# Designing a minibinder against a DUF4265 domain protein from Catellatospora

The target is a DUF4265 domain-containing protein from Catellatospora; DUF marks a domain family of unknown function. The sequence used here may be only one domain of the full protein.

Target sequence: MFELDEDPNRIALAYREEDGQVFREIVAARRLPGGLIELLSSPGLVMGCAEGDVIILEGMGFQVVRRGPNLCVQAYADPQFTDEVIDRFTAAFAGIGGRVDAPEHRQFVVVTVAADAGTGAVEAIMEELAAGVPGLEWQFGNAAH

The site lies mostly on two stretches of target strand, residues 21–28 and 137–140, with loops around Leu45, Ala77, Pro103 and Gly135 beside them. It is chemically mixed. Phe23, Ile26, Trp138 and Phe140 offer greasy or aromatic surface, Arg10 and Arg24 are positive, and Glu17, Asp78, Glu104, Glu123 and Glu137 are negative.

The binder is a 63-residue minibinder with one main helix, several strands and a flexible N-terminal arm.

Starting binder: MRRRRDDDEPSPVRRRYLRRLLALVRDLPNGTAFVDGDIYIYKDEDGDILIAYFEPEGEEIIV

Predicted complex (target, then binder):
Amino acid sequence: MFELDEDPNRIALAYREEDGQVFREIVAARRLPGGLIELLSSPGLVMGCAEGDVIILEGMGFQVVRRGPNLCVQAYADPQFTDEVIDRFTAAFAGIGGRVDAPEHRQFVVVTVAADAGTGAVEAIMEELAAGVPGLEWQFGNAAH
Amino acid sequence: MRRRRDDDEPSPVRRRYLRRLLALVRDLPNGTAFVDGDIYIYKDEDGDILIAYFEPEGEEIIV
Repeated sequence: MFELDEDPNRIALAYREEDGQVFREIVAARRLPGGLIELLSSPGLVMGCAEGDVIILEGMGFQVVRRGPNLCVQAYADPQFTDEVIDRFTAAFAGIGGRVDAPEHRQFVVVTVAADAGTGAVEAIMEELAAGVPGLEWQFGNAAH
Repeated sequence: MRRRRDDDEPSPVRRRYLRRLLALVRDLPNGTAFVDGDIYIYKDEDGDILIAYFEPEGEEIIV
């Protein structure tokens, strides 16, 4: 049995697909007084938040009550990223202090980078990476904030 | 090549990934769990699909 509520360093963030199916993405988090939750990682699938944000859970969703200092990038490849491409992501974002996380299946990559690096710098890096990776798709996970 | 989009418009590749995952678990009983590499998948009591990642420095999710 999955026991998320017993893990103080994890929370589930829900999102609903168009057919009504609910998915819950488990992210690293720190629980704070008053029902507040600080995200310790950026989600790869859930949108609207990033590492360092403080949120509250409301019904099936969440609300960001304080934006943290980070932007996140969610990037996807079909069927998957190669290790060579993951290395290129890591090298490219190291220059602006970004951290790259990729699950072993390599179907998506999450980049967390300080927001004061600027969306323009991130876009330039992603455009260069996309030029070398056919089928790469990406978005800011929290840019609409 | 994908450019930044409206927040309400998910990536086609992300949608294909989620649909493949749904196909794998659709007929499983609620309460079923499995591991695919460093990704843990759990179909909970309501039929929601939980996706967790093993982290090098964190604790594993226990079923």

Every structure and outcome below was computed; nobody has tested any of these effects at the bench. The model gave the starting binder no reliable placement on the target, so its contacts couldn't be read at first.

## Strand 3 and the C-terminal end

The first design changed the binder at three places: G47T in strand 3, Y53M in the loop after it, and V63W at the C-terminus. It was predicted to be neither better nor poorer than the start, which remained the current lead. Threonine adds bulk to glycine, methionine gives up tyrosine's ring and hydroxyl, and tryptophan is much larger than valine. Neither version had a dependable pose, so the contacts can't say why the mix came out even.

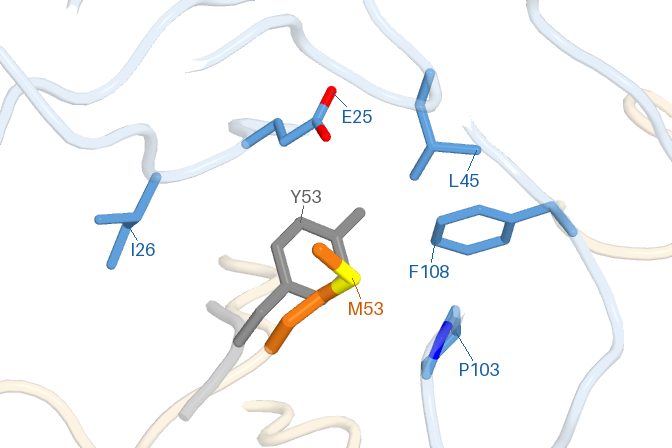
Close-up of Y53M, with the old side chain in gray, the new one in orange and target residues Glu25, Ile26, Leu45, Pro103 and Phe108 in blue. Each close-up shows one of several predicted models, with close polar atoms joined by dashes; the description keeps to bonds found in a majority of the models.

Next came L21M in the binder's helix and I61L in strand 4. The pair was predicted to be harmless, with no real gain, and the start stayed in the lead. Both changes swap one greasy side chain for another of similar size, which may be why little moved. The placement was still too uncertain to show what either residue touched.

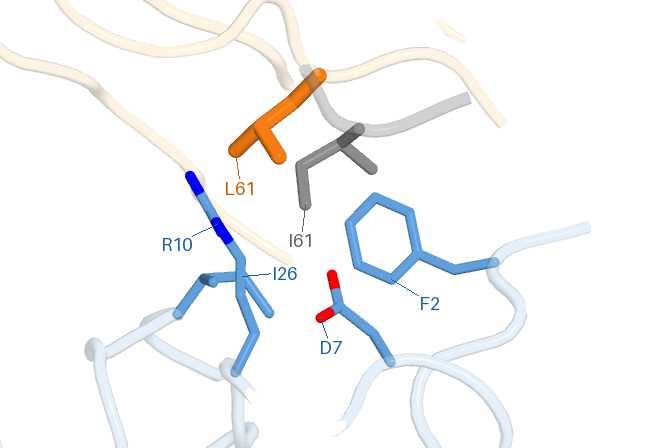
Close-up of I61L, with target residues Phe2, Asp7, Arg10 and Ile26 drawn.

The following design combined E45V, in a loop, with I49W, in strand 3. It was a poorer predicted binder than the start, and both changes were dropped. One removed a negative charge and the other put a large aromatic ring in place of isoleucine. With no trustworthy contacts before or after, the harm can't be assigned to either.

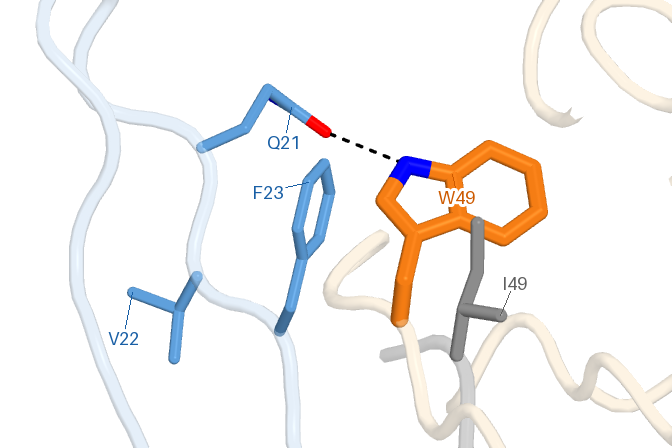
Close-up of I49W, with target residues Gln21, Val22 and Phe23 drawn.

## The N-terminal arm

R2K and E9S were then tried in the binder's arm. Together they were predicted to leave binding about where it was, so the start still led. Lys2 only grazed the target's Trp138, and Ser9 held no lasting contact. Arginine and lysine are both positive, so a small effect at position 2 would be unsurprising.

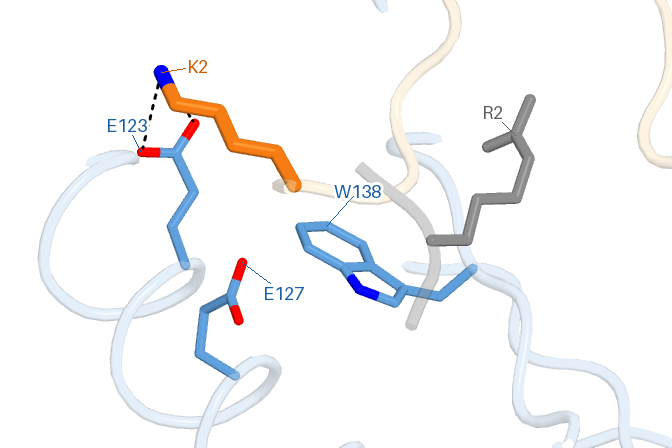
Close-up of R2K, with the old binder laid onto the new pose and target residues Glu123, Glu127 and Trp138 drawn.

Another design paired R5V in the arm with E59M in a loop near the C-terminus. It was predicted to bind more tightly than the start and became the current lead, carrying both changes forward. Val5 sat against the target's Glu137, and its backbone hydrogen-bonded with the backbone of Trp138. Met59 had no lasting contact. The old arginine's position was never reliably placed, so why valine helped, or whether it was the change that did, remains open.

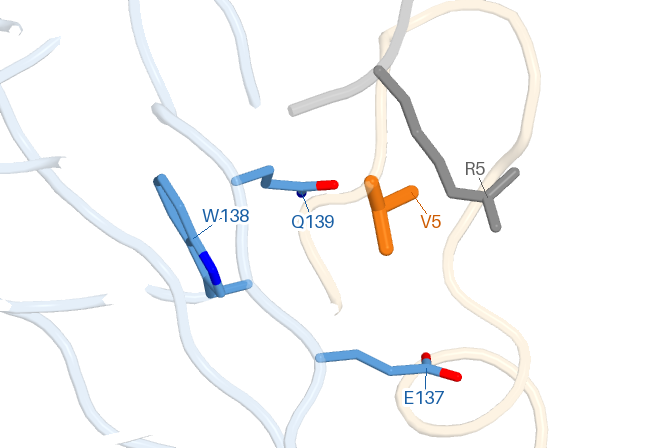
Close-up of R5V, with target residues Glu137, Trp138 and Gln139 drawn.

R3N, also in the arm, was next combined with D38H in a loop. This design was predicted to bind more weakly than the current lead, and neither change was kept. Arg3 had rested against the target's Leu136 and Glu137, with a backbone pairing to Trp138. Asp38 had touched Pro103 and Glu104 and hydrogen-bonded to the backbone of Glu104, despite the like charge of that residue's side chain. The new version had no dependable pose. One likely factor is that asparagine lacks the positive charge arginine held near Glu137, but the two changes weren't separated.

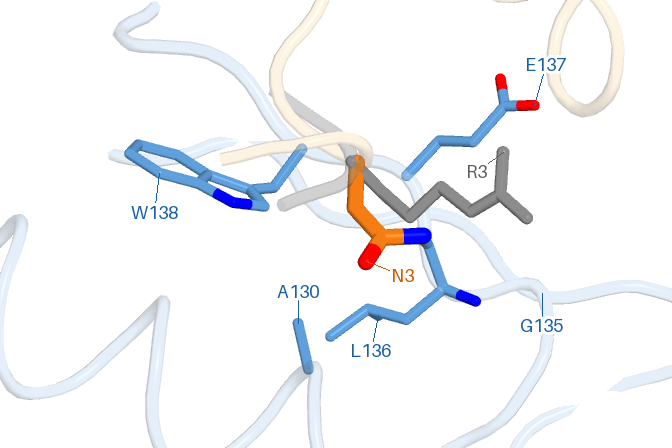
Close-up of R3N, with target residues Ala130, Gly135, Leu136, Glu137 and Trp138 drawn.

## The helix face and strand 3

Two helix residues changed in the next design, Y17D and L22K. The pair was predicted to destabilize the complex severely, and the current lead stood. Tyr17 had nestled among the target's Leu45, His105, Gln107 and Phe108 and hydrogen-bonded to His105, while Leu22 lay against Gln21. With the changes, the placement was no longer reliable. Aspartate is small and charged, so it probably couldn't replace the broad aromatic contact of tyrosine, though L22K may have added to the damage.

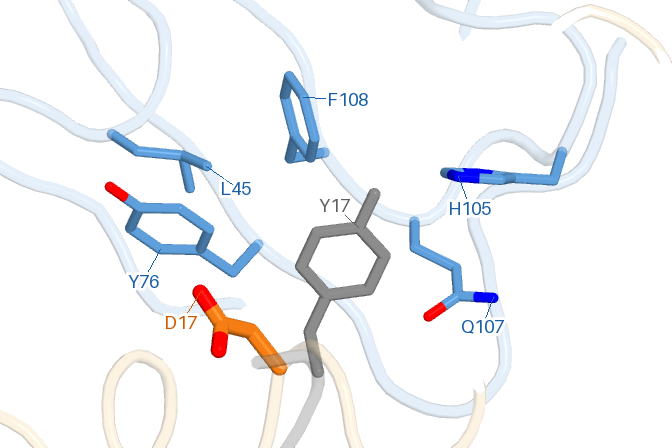
Close-up of Y17D, with the variant laid onto the earlier design's pose and target residues Leu45, Tyr76, His105, Gln107 and Phe108 drawn.

I51Y and A52Q, both in strand 3, were tested along with E57D in a loop. The trio was predicted to be harmful, and all three were discarded. In the lead, Ile51 paired through its backbone with the target's Arg24 and Ile26, Ala52 sat against Ile26, and Glu57 had no lasting contact. None of these could be placed with confidence afterwards. Glutamine is longer and more polar than alanine, which may suit poorly the greasy spot by Ile26.

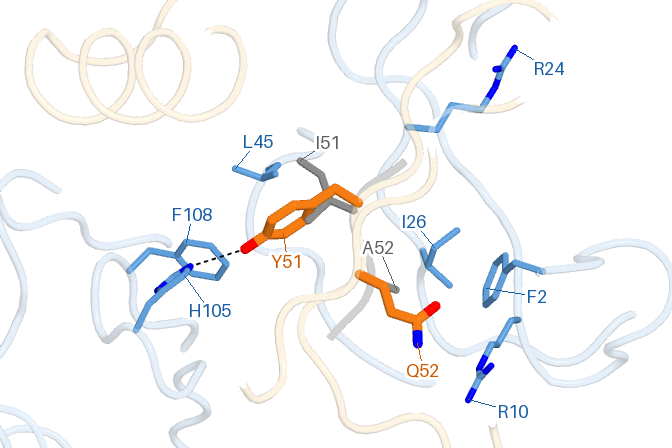
Close-up of I51Y and A52Q, with target residues Phe2, Arg10, Arg24, Ile26, Leu45, His105 and Phe108 drawn.

Strand 3 changed again with L50T and A52S. This design was a better predicted binder and took over as the current lead, with both changes kept. Thr50 still lay against the target's Arg24 and Ile26, as Leu50 had, and Ser52 still touched Ile26. Elsewhere, the binder's Asp36 reached His105, Asp48 met Val22, and Ile49 gained a backbone hydrogen bond with Val22, while Arg15 lost its contact with Glu18. The direct contacts were unchanged, so they don't explain the gain; they show only that small, mildly polar side chains could hold the same ground.

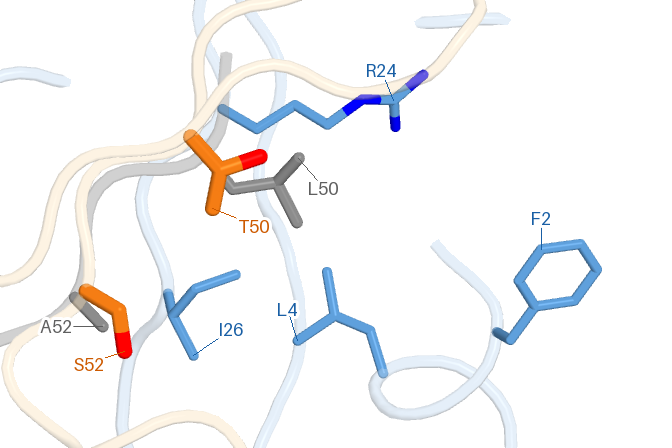
Close-up of L50T and A52S, with target residues Phe2, Leu4, Arg24 and Ile26 drawn.

## The helix start and the loop at position 53

The next pair was M1Q, at the very start of the binder, and V13N, near the start of its helix. It was predicted to stabilize the complex, and both changes joined the current lead. Gln1 lost the contact Met1 had made with the target's Ala130. Asn13 kept valine's contacts with Tyr76, Ala77, Asp78 and Glu137, along with the backbone hydrogen bond to Glu137. Its side chain added hydrogen bonds to Glu137 and to the backbone of Tyr76 and Gly135. Valine's side chain can't form such bonds, a plausible reason for the gain. Arg20 also formed a salt bridge with Asp78.

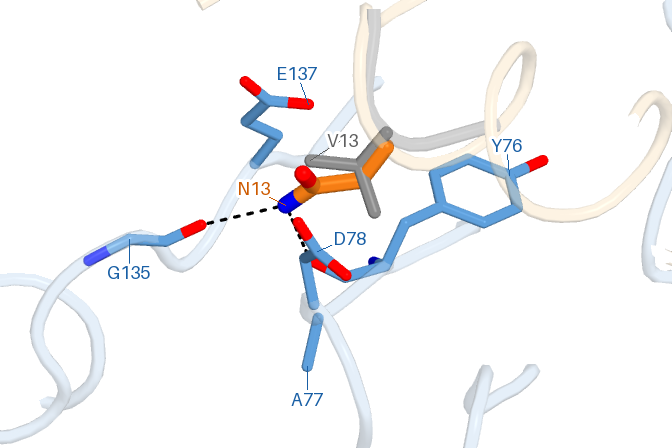
Close-up of V13N, with target residues Tyr76, Ala77, Asp78, Gly135 and Glu137 drawn.

P12E, in the helix, was then joined to Y53H, in the loop after strand 3. The result was predicted to be no real change, so the lead kept Pro12 and Tyr53. Glu12 exchanged proline's contact with the target's Glu137 for a backbone hydrogen bond to it. His53 gave up Tyr53's contacts with Glu25 and Phe108, including a hydrogen bond to Glu25, and touched Pro103 instead. Ile49 gained Gln21, but Asp48 lost a salt bridge with Arg24 and Thr50 lost its contact there. The gains and losses may simply have offset each other.

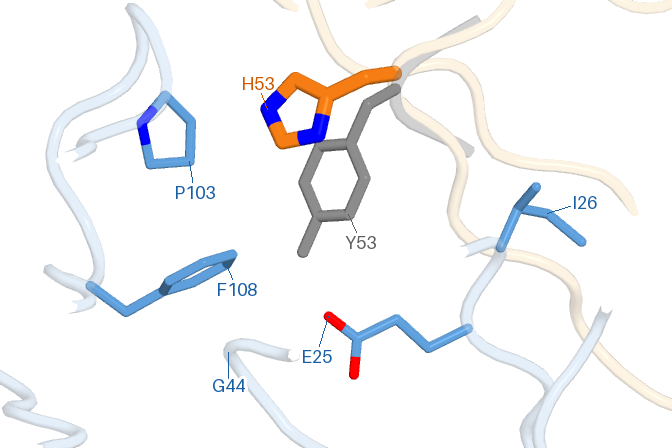
Close-up of Y53H, with target residues Glu25, Ile26, Gly44, Pro103 and Phe108 drawn.

Two neighbours in the helix changed next, N13E and R14V. Together they were predicted to be very harmful, and the lead was retained. Asn13 had its hydrogen-bond network around Tyr76, Gly135 and Glu137. Arg14 had a salt bridge with Glu17, a hydrogen bond to the backbone of Leu45, and contacts with Tyr15, Leu45 and Tyr76. Neither new residue could be placed reliably. Charge is the likely trouble: the pair put a negative side chain near Glu137 and took a positive one away from Glu17.

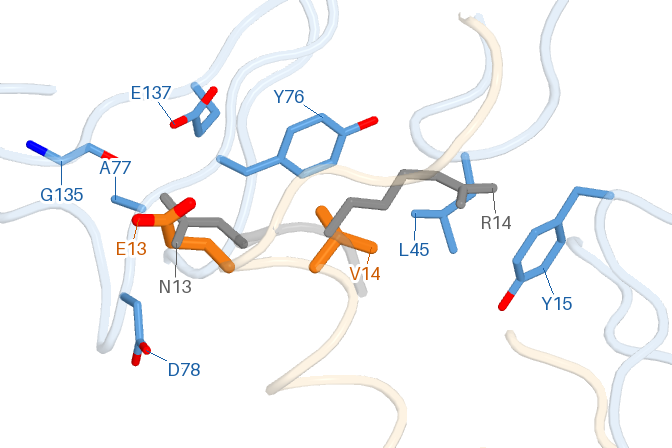
Close-up of N13E and R14V, with target residues Tyr15, Leu45, Tyr76, Ala77, Asp78, Gly135 and Glu137 drawn.

The design after that carried R20F and L22Q in the helix and I49L in strand 3. It was predicted to bind more weakly, so none of the three was adopted. Arg20 had bridged to the target's Asp78 and hydrogen-bonded to Gln107, whereas Phe20 made only slight contact with Gln107. Gln22 moved from a faint touch on Gln21 to contact with Phe23. Leu49 kept isoleucine's contacts with Val22, Phe23 and Arg24. The loss of Arg20's charge is the likeliest reason, though the trio wasn't split.

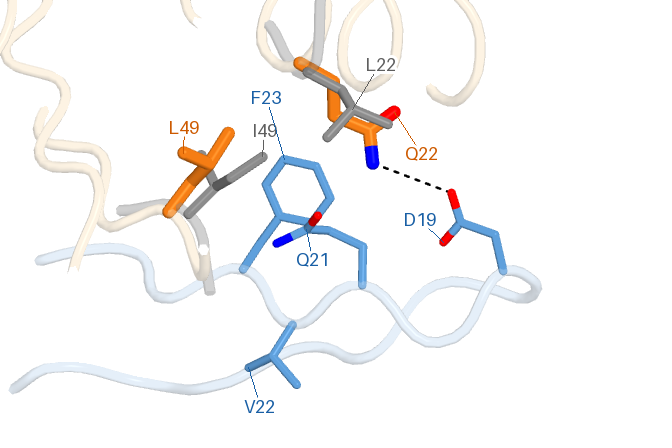
Close-up of I49L and L22Q, with target residues Asp19, Gln21, Val22 and Phe23 drawn.

## Arm, helix and strand 3 together

V5P in the arm was grouped with R16L and R19F in the helix. This design was predicted to be a far poorer binder, and the lead didn't change. Pro5 found the target's Phe140 and Ala143, where Val5 had no lasting contact in the current lead. Leu16 still touched Asp78 but lost arginine's salt bridge, and Phe19 lost the one Arg19 had made with Asp19. Ile51 also lost Phe23 and Leu45. Removing positive charge opposite Asp78 probably hurt, but the share owed to each change is unknown.

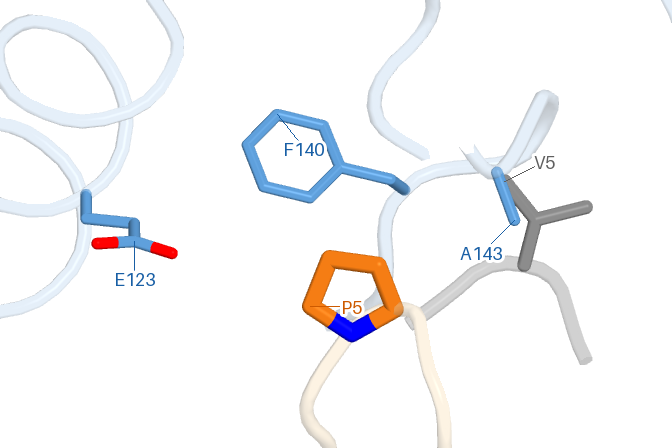
Close-up of V5P, with the old binder laid onto the new pose and target residues Glu123, Phe140 and Ala143 drawn.

P10A in the arm and F54M in the loop after strand 3 came next. The pair was predicted to weaken binding greatly, and neither was kept. Position 10 had no lasting contact before or after. Phe54 had covered the target's Arg10, Ile26, Val27 and Ala28, while Met54 kept only Arg10, and the whole binder settled differently. Methionine has no aromatic ring to spread over that patch, which is a reasonable, unisolated explanation.

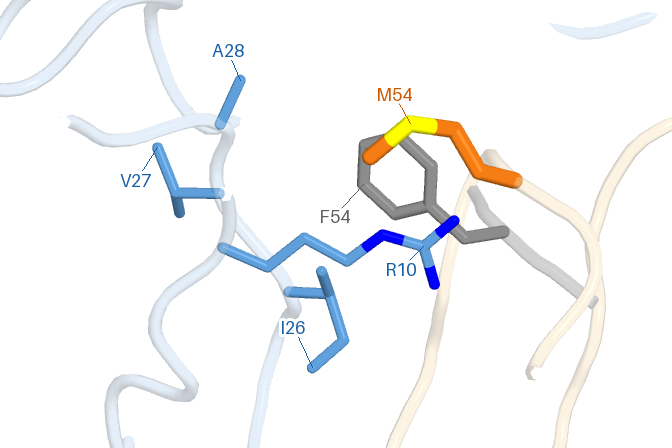
Close-up of F54M, with target residues Arg10, Ile26, Val27 and Ala28 drawn.

The helix was altered again with R14Q and L18F. The outcome was predicted to be strongly destabilizing, leaving the lead in place. Gln14 kept Tyr76 and gained a hydrogen bond to Gln139, but lost the salt bridge with Glu17 and the bond to Leu45's backbone. Phe18 still met Tyr15 and Phe23, and added Arg16 and Glu18. Glutamine is neutral, so it couldn't replace Arg14's charge pairing, the likelier weakness here.

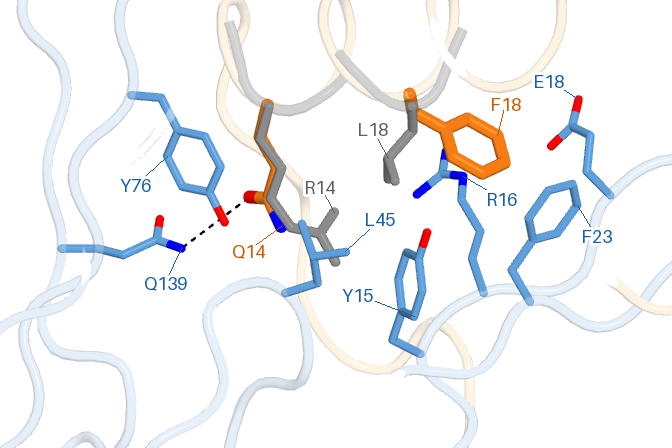
Close-up of R14Q and L18F, with target residues Tyr15, Arg16, Glu18, Phe23, Leu45, Tyr76 and Gln139 drawn.

R2G in the arm was combined with I49L and Y53H, two changes already seen in other company. The trio was predicted to be helpful and became the current lead. Gly2 paired through its backbone with the target's Ala130 and Val133, where Arg2 had no lasting contact. Leu49 kept Phe23 and Arg24 but lost the backbone bond with Val22, and His53 again traded Glu25 and Phe108 for Pro103. Arg3 gained a salt bridge with Glu137, and Asp46 gained one with Arg24. The new arm contacts may account for the gain, but R2G was never tested alone.

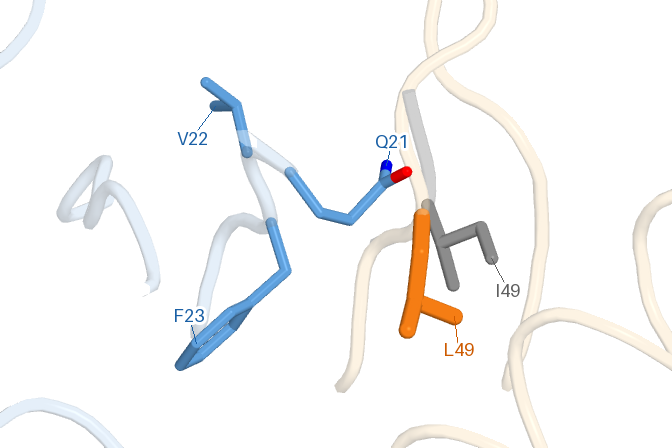
Close-up of I49L, with target residues Gln21, Val22 and Phe23 drawn.

That design finished as the overall best, predicted to bind far more tightly than the start and with a confidently modelled interface. It carries R5V, E59M, L50T, A52S, M1Q, V13N, R2G, I49L and Y53H.

Final binder: QGRRVDDDEPSPNRRRYLRRLLALVRDLPNGTAFVDGDIYIYKDEDGDLTISHFEPEGMEIIV

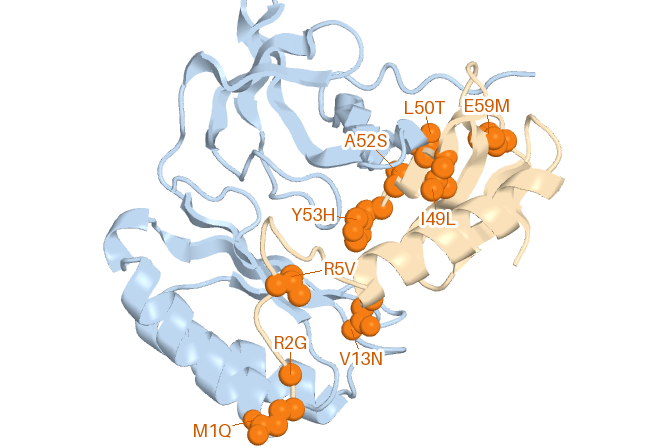
The whole final complex, with the target in pale blue, the binder in pale orange and the side chains that differ from the start as orange spheres.

## What this target wants from a binder

The predictions favor an arm whose backbone pairs with the target around Ala130, Val133, Leu136 and Trp138. Glycine at position 2 and valine at 5 fit that arrangement, while arginines at 3 and 4 face Glu137 and Glu123.

On the helix, they favor asparagine at 13 for its hydrogen bonds, arginine at 14 and 16 for Glu17 and Asp78, and tyrosine at 17 for the pocket of Leu45, His105, Gln107 and Phe108. Both replacements of Arg14 came with large predicted losses, though each had a partner change.

In strand 3, the backbone of Ile51 pairs with Arg24 and Ile26, and a small residue suits position 52. Aspartates at 44, 46 and 48 answer Arg24's charge, and phenylalanine at 54 covers Arg10, Ile26 and Ala28. Position 53 looks tolerant, while leucine at 49 appeared in both a poorer and a better design, so its own effect is unclear.

The changes to avoid are those that remove positive charge facing the target's acids, add negative charge near Glu137, or shrink the aromatics at 17 and 54. These are leanings from combined changes, best tested one at a time.